User: The target is the YrbA protein from a Gammaproteobacteria bacterium.

Target sequence: MSPEDVKKLIEDGVEGAEAIISGEGCSLEATIISDVFEGKSMLAEQKMVYATVNHLIQSGELHALGIKAYTQAEWDEQQGG

Starting antibody Fv: VH: EVKLLESGPGLVAPSESLSITCTISGFDFKKAVVSWIRQPPGKGLEWLGVIGTKGKTTFNSLFKSRLSITRDNSKSQVFLEMDSLQTDDTAMYYCAKLQSGRKRSYWGQGTSVTVSS VL: EIVMTQSPKFMSTSIGDRVNITCKATQNIENYVTWYQQKPGQSPQALIFLASVRATGVPARFTGSGSGTDFTLTINNVKSEDLADYFCLQNFDKEKTFGSGTKLEIK

All structures and outcomes here are computed, not measured.

With the heavy (H:) and light (L:) chains each numbered sequentially, the first candidate changes H:glutamine 99 to leucine, L:phenylalanine 49 to tryptophan, L:asparagine 91 to histidine and L:lysine 96 to glutamine. Is it better, worse or the same for binding?

Reply: Far worse, by prediction, so the starting design remains the baseline. Originally, H:Gln99, L:Asn91 and L:Lys96 hold the target's tail from Gln78 to Gly81, while L:Phe49 rests against target Ile20 and Trp75. The candidate cannot be placed reliably on the target, and no single mutation can be blamed.

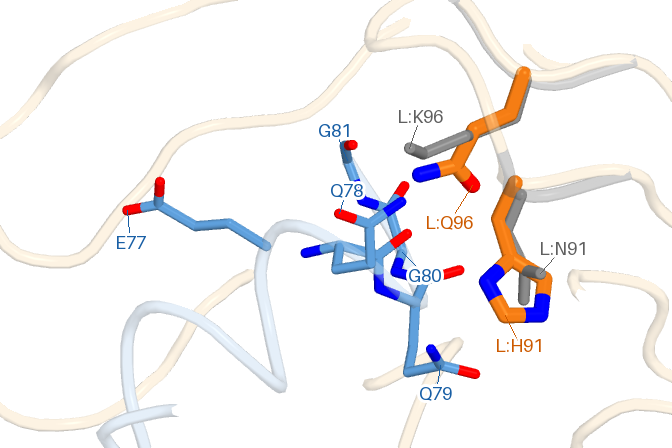
L:lysine 96 to glutamine and L:asparagine 91 to histidine are overlaid on the earlier pose, with old side chains gray, new ones orange and target Glu77 to Gly81 blue. Each close-up shows one of several predicted models, with close polar atoms joined by dashes; the text counts only contacts that most of the models share.

User: Does changing H:threonine 53 to proline and H:glutamine 99 to leucine make the binder stickier?

Reply: Yes, it is predicted to be stickier, and this becomes the baseline. H:Leu99 keeps glutamine's contact with target Gln79, adds packing against Trp75 and forms a backbone hydrogen bond with Gly81. A nonpolar side chain plausibly suits the tryptophan ring. Position 53 only grazes the target before and after, but its share cannot be separated. Elsewhere, H:Lys103 gains a salt bridge to target Glu18.

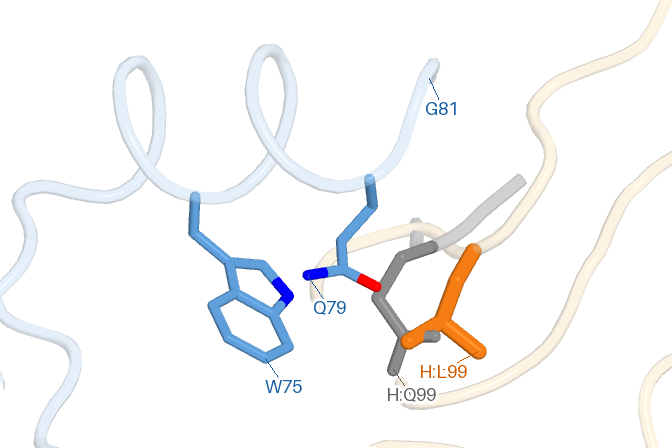
H:glutamine 99 to leucine is shown with target Trp75, Gln79 and Gly81.

User: What does L:asparagine 91 to histidine do on its own?

Reply: It greatly weakens predicted binding. This CDR-L3 asparagine hydrogen-bonds to target Gln79 and, through its backbone, to Gln78. With histidine, no dependable complex emerges, perhaps because the ring is too bulky here. This mutation could be enough to explain the first candidate's result.

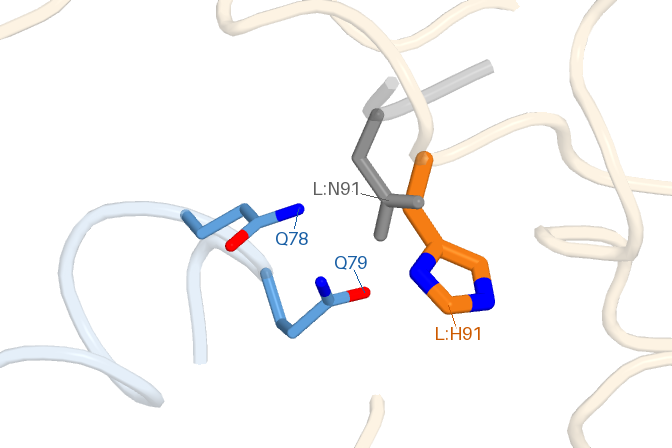
L:asparagine 91 to histidine is shown with target Gln78 and Gln79.

User: Is H:arginine 102 to lysine better, worse or the same as the baseline?

Reply: About the same in the predictions, so it is not kept. The swap preserves a positive charge in CDR-H3, and neither side chain makes a lasting contact with the target.

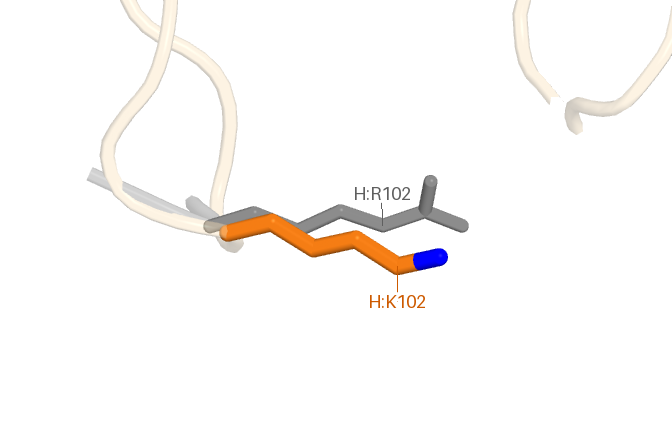
H:arginine 102 to lysine is shown, with no target residue near enough to draw.

User: Do H:glycine 101 to serine and L:asparagine 91 to serine make it stickier?

Reply: No, about equally sticky as modelled, and the baseline stands. L:Ser91 reproduces asparagine's contacts with target Gln78 and Gln79, suggesting that another small, neutral, polar residue fits. H:Ser101, like glycine, only brushes the target. Nearby heavy-chain hydrogen bonds to the tail are both gained and lost.

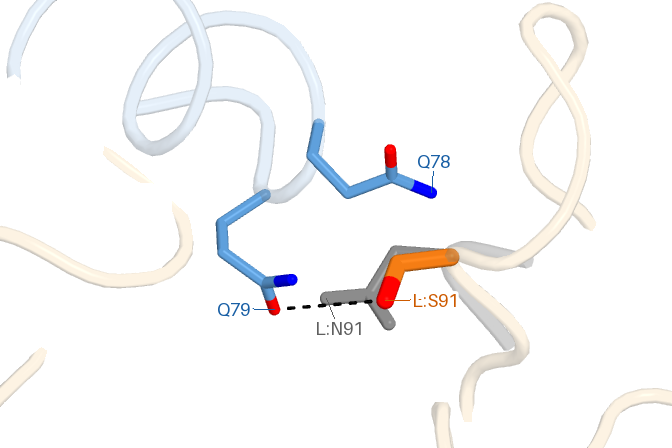
L:asparagine 91 to serine is shown with target Gln78 and Gln79.

User: What does H:phenylalanine 27 to asparagine do to binding?

Reply: Nothing notable; predicted binding holds steady, and phenylalanine stays. Its ring in CDR-H1 only skims target Asp76, and asparagine makes no consistent contact. H:Leu99 loses its contacts with target Trp75 and Gly81, at no evident cost.

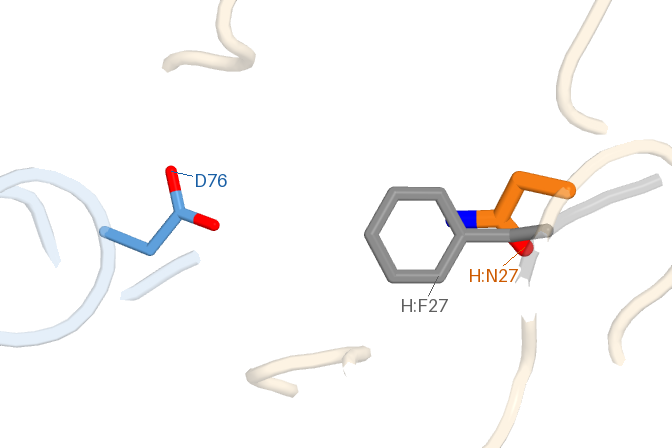
H:phenylalanine 27 to asparagine is shown with target Asp76.

User: Is H:leucine 99 to phenylalanine with H:lysine 103 to arginine better, worse or the same?

Reply: Far worse, as computed. H:Phe99 still lies against target Trp75 and Gln79 but lacks the backbone bond to Gly81. H:Arg103 loses lysine's salt bridge to target Glu18 while staying near the like-charged Lys7. L:Phe49 also comes away from target Ile20 and Trp75. The larger side chains may disturb the fit, though either mutation could be responsible.

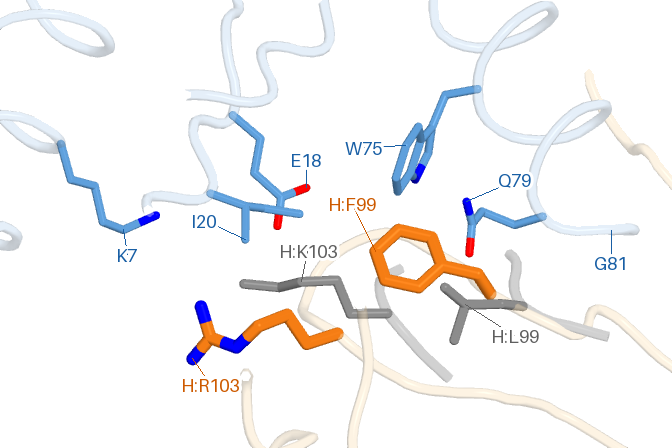
H:leucine 99 to phenylalanine and H:lysine 103 to arginine are shown with target Lys7, Glu18, Trp75, Gln79 and Gly81.

User: Does H:leucine 98 to proline make it stickier?

Reply: Yes, stickier by prediction, and it joins the baseline. Leucine touches target Gly80, whereas proline meets Asp76 and Gly81. H:Trp47 now packs against target Gly80 and hydrogen-bonds to its backbone, as H:Ser35 and H:Val50 let go. Proline restricts the backbone, which may hold CDR-H3 in a shape that suits the tail.

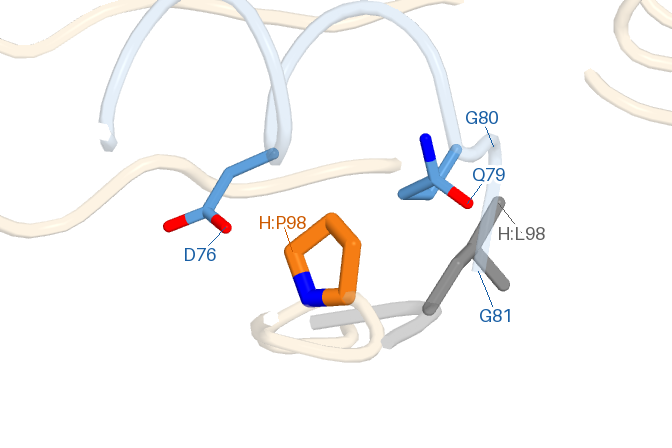
H:leucine 98 to proline is shown with target Asp76 and Gln79 to Gly81, the old binder overlaid on the new pose.

User: What do H:alanine 32 to valine and H:arginine 102 to lysine do to binding?

Reply: Computed binding holds steady, so the baseline is unchanged. Position 32 has no stable target contact with either residue. Position 102 now hydrogen-bonds to target Glu18 through its backbone, which lysine can do just as arginine does.

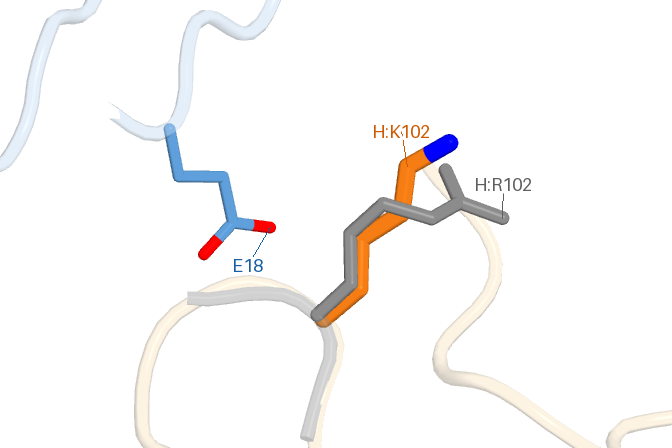
H:arginine 102 to lysine is shown with target Glu18.

User: Is combining H:alanine 32 to valine, H:lysine 56 to glutamate, H:arginine 102 to lysine and L:alanine 55 to leucine better, worse or the same?

Reply: Better in the predictions, and all four enter the baseline. H:Lys102 adds packing against target Ile20, and L:Asn91 gains a hydrogen bond to the backbone of target Gln78. However, H:Glu56 trades a salt bridge with target Glu77 for packing against a like charge, and H:Val32 and L:Leu55 make no firm contact, so the contacts do not fully explain the gain. Since the mutations at 32 and 102 are neutral as a pair, at least one of the others probably matters.

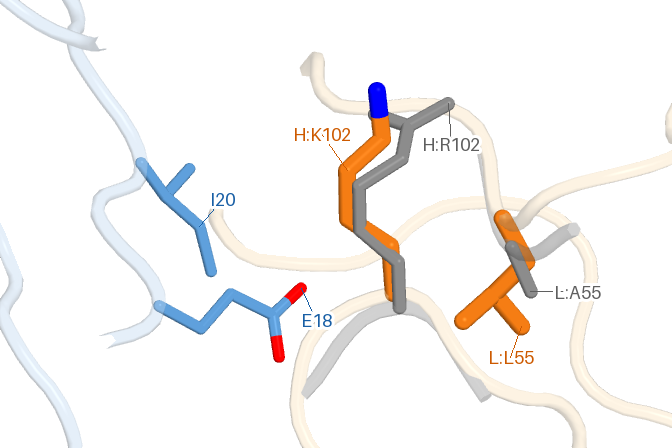
H:arginine 102 to lysine and L:alanine 55 to leucine are shown with target Glu18 and Ile20.

User: Do H:serine 100 to threonine and L:lysine 96 to glutamine make it stickier?

Reply: No, it is expected to be far less sticky. H:Ser100 hydrogen-bonds to target Gln72 and Asp76. Threonine loses both bonds, perhaps because its extra methyl group misdirects the hydroxyl. L:Gln96 keeps lysine's packing against target Gln78 and gains bonds to the backbone of Glu77 and Gly80, but H:Trp47 and H:Leu99 lose their bonds to the tail. The loss cannot be assigned to either mutation alone.

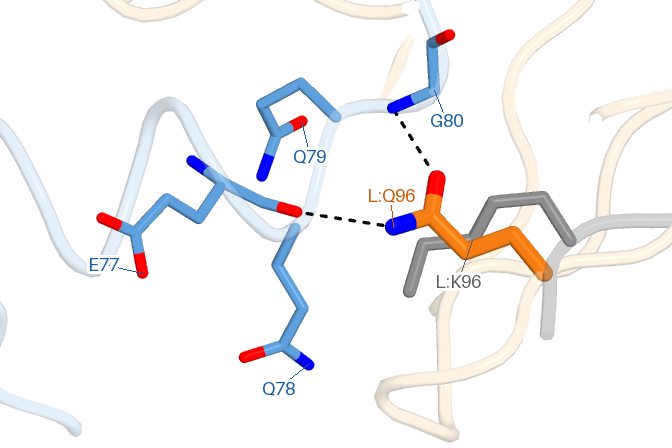
L:lysine 96 to glutamine is shown with target Glu77 to Gly80.

User: What happens to binding with H:valine 33 to proline, H:serine 105 to tyrosine, L:tyrosine 32 to aspartate and L:leucine 89 to phenylalanine?

Reply: Modelled binding weakens greatly. In the baseline, H:Val33 sits against target Asp76 and Glu77, L:Tyr32 hydrogen-bonds to target Lys68 and Tyr70, and L:Leu89 and H:Ser105 border the terminal glycines. Two new rings might crowd the tail, but without a trustworthy pose the cause stays open.

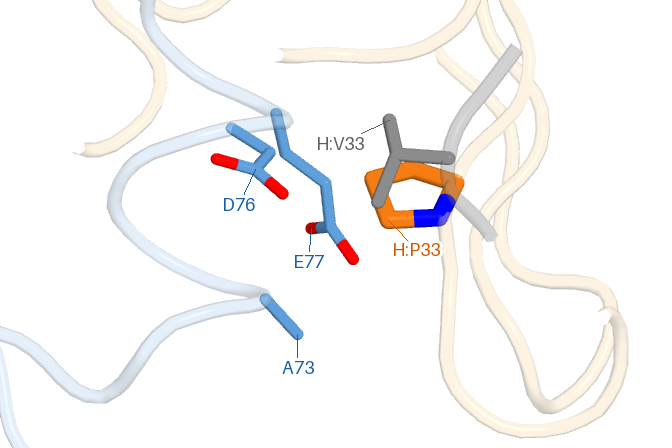
H:valine 33 to proline is overlaid on the earlier pose with target Ala73, Asp76 and Glu77.

User: Is H:serine 100 to leucine better, worse or the same?

Reply: Worse, by prediction. Leucine leans on target Gln72 but has no hydroxyl to replace serine's hydrogen bonds to Gln72 and Asp76. H:Pro98 and H:Leu99 also lose contacts with target Gly81. This polar patch of helix seems to prefer a small hydrogen-bonding partner.

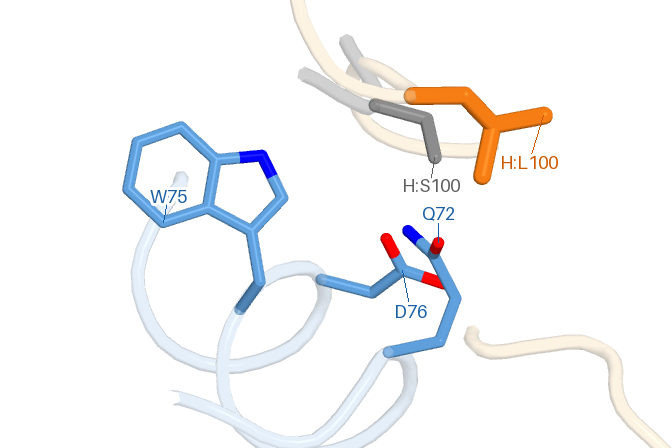
H:serine 100 to leucine is shown with target Gln72, Trp75 and Asp76.

User: Does L:tyrosine 32 to arginine make it stickier?

Reply: No, about equally sticky as computed, so tyrosine stays. Arginine gives up the hydrogen bonds to target Lys68 and Tyr70 and forms a salt bridge with Glu29, while bringing its positive charge near Lys68. The gains and losses may cancel.

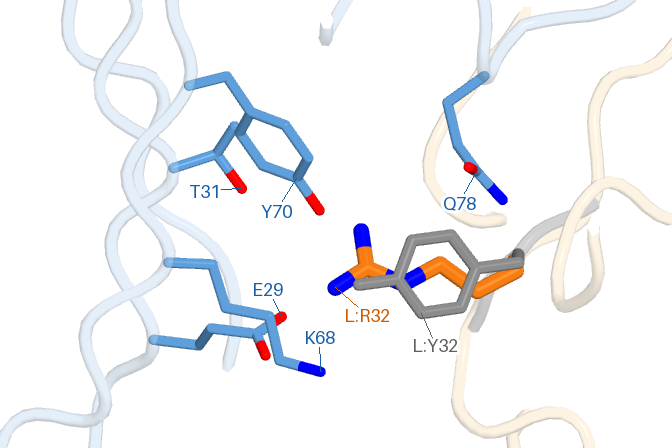
L:tyrosine 32 to arginine is shown with target Glu29, Lys68 and Tyr70.

User: What does L:asparagine 91 to aspartate do to binding?

Reply: It weakens predicted binding. The residue's own backbone still bonds to target Gln78, but its side chain no longer bonds to that residue's backbone or packs against Gln79. Aspartate matches asparagine in size, yet it is charged and its side chain cannot donate a hydrogen bond. Serine can donate one, which may be why it is tolerated.

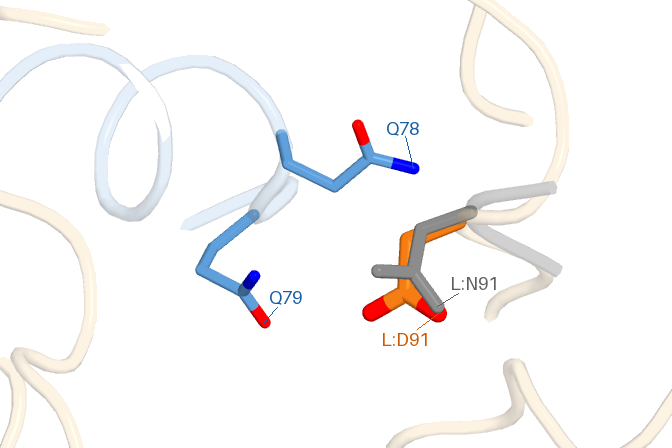
L:asparagine 91 to aspartate is shown with target Gln78 and Gln79.

User: Is a candidate with H:glutamate 56 to asparagine, H:leucine 99 to phenylalanine, L:valine 53 to tyrosine and L:lysine 96 to threonine better, worse or the same?

Reply: Far worse in the predictions, with no reliable placement on the target. The mutations remove residues that touch target Glu77, Gln79, Ile20 and Gly80, respectively. Both H:Phe99 and the replacement of L:Lys96 recur in poor candidates, but neither is tested alone.

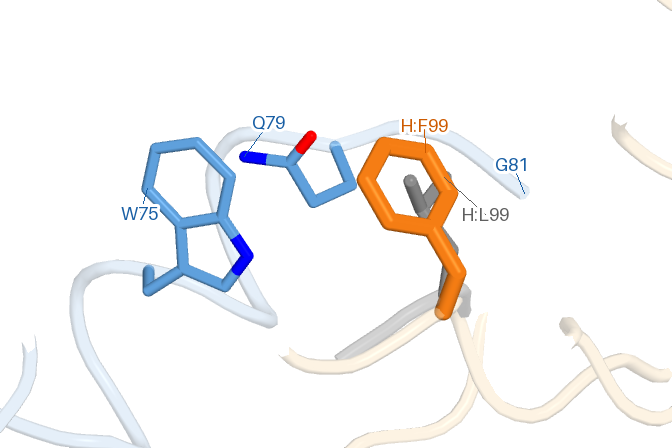
H:leucine 99 to phenylalanine is overlaid on the earlier pose with target Trp75, Gln79 and Gly81.

User: Which design is best overall?

Reply: The best is the current baseline: VH: EVKLLESGPGLVAPSESLSITCTISGFDFKKVVVSWIRQPPGKGLEWLGVIGPKGETTFNSLFKSRLSITRDNSKSQVFLEMDSLQTDDTAMYYCAKPLSGKKRSYWGQGTSVTVSS VL: EIVMTQSPKFMSTSIGDRVNITCKATQNIENYVTWYQQKPGQSPQALIFLASVRLTGVPARFTGSGSGTDFTLTINNVKSEDLADYFCLQNFDKEKTFGSGTKLEIK

It carries H:Val32, H:Pro53, H:Glu56, H:Pro98, H:Leu99, H:Lys102 and L:Leu55. It is predicted to bind far better than the start, with a confidently modelled interface.

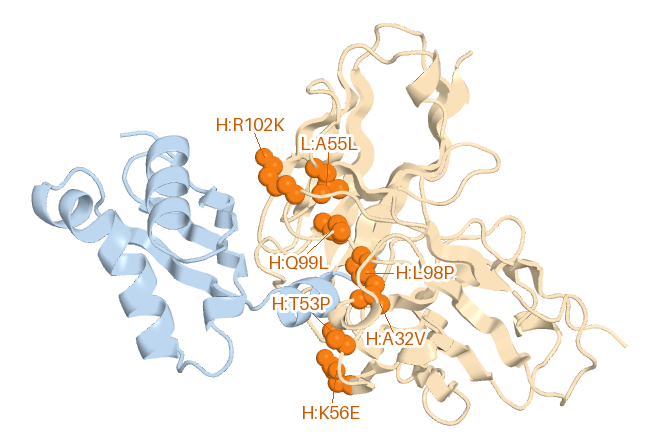
The whole final complex shows the target in pale blue, the binder in pale orange and the mutated side chains as orange spheres.

User: What does this target want from a binder?

Reply: The predictions favor a close fit around the target's last helix and its Gly80 and Gly81 tail. In CDR-H3, that means a rigid H:Pro98 and a small, hydrogen-bonding H:Ser100 facing target Gln72 and Asp76. An aliphatic H:Leu99 against target Gln79 probably helps too. At L:91, they favor a compact, neutral hydrogen-bond donor, asparagine or serine.

The modelled interface also uses H:Trp47, L:Leu89 and L:Lys96 around the tail, and the nonpolar L:Phe49, L:Leu50 and L:Val53 over target Ile20 and Trp75. L:32 accepts tyrosine or arginine.

The predictions argue against histidine or aspartate at L:91 and leucine at H:100. Less certainly, because the evidence comes from combined mutations, they also discourage phenylalanine at H:99, threonine at H:100 and replacing L:Lys96.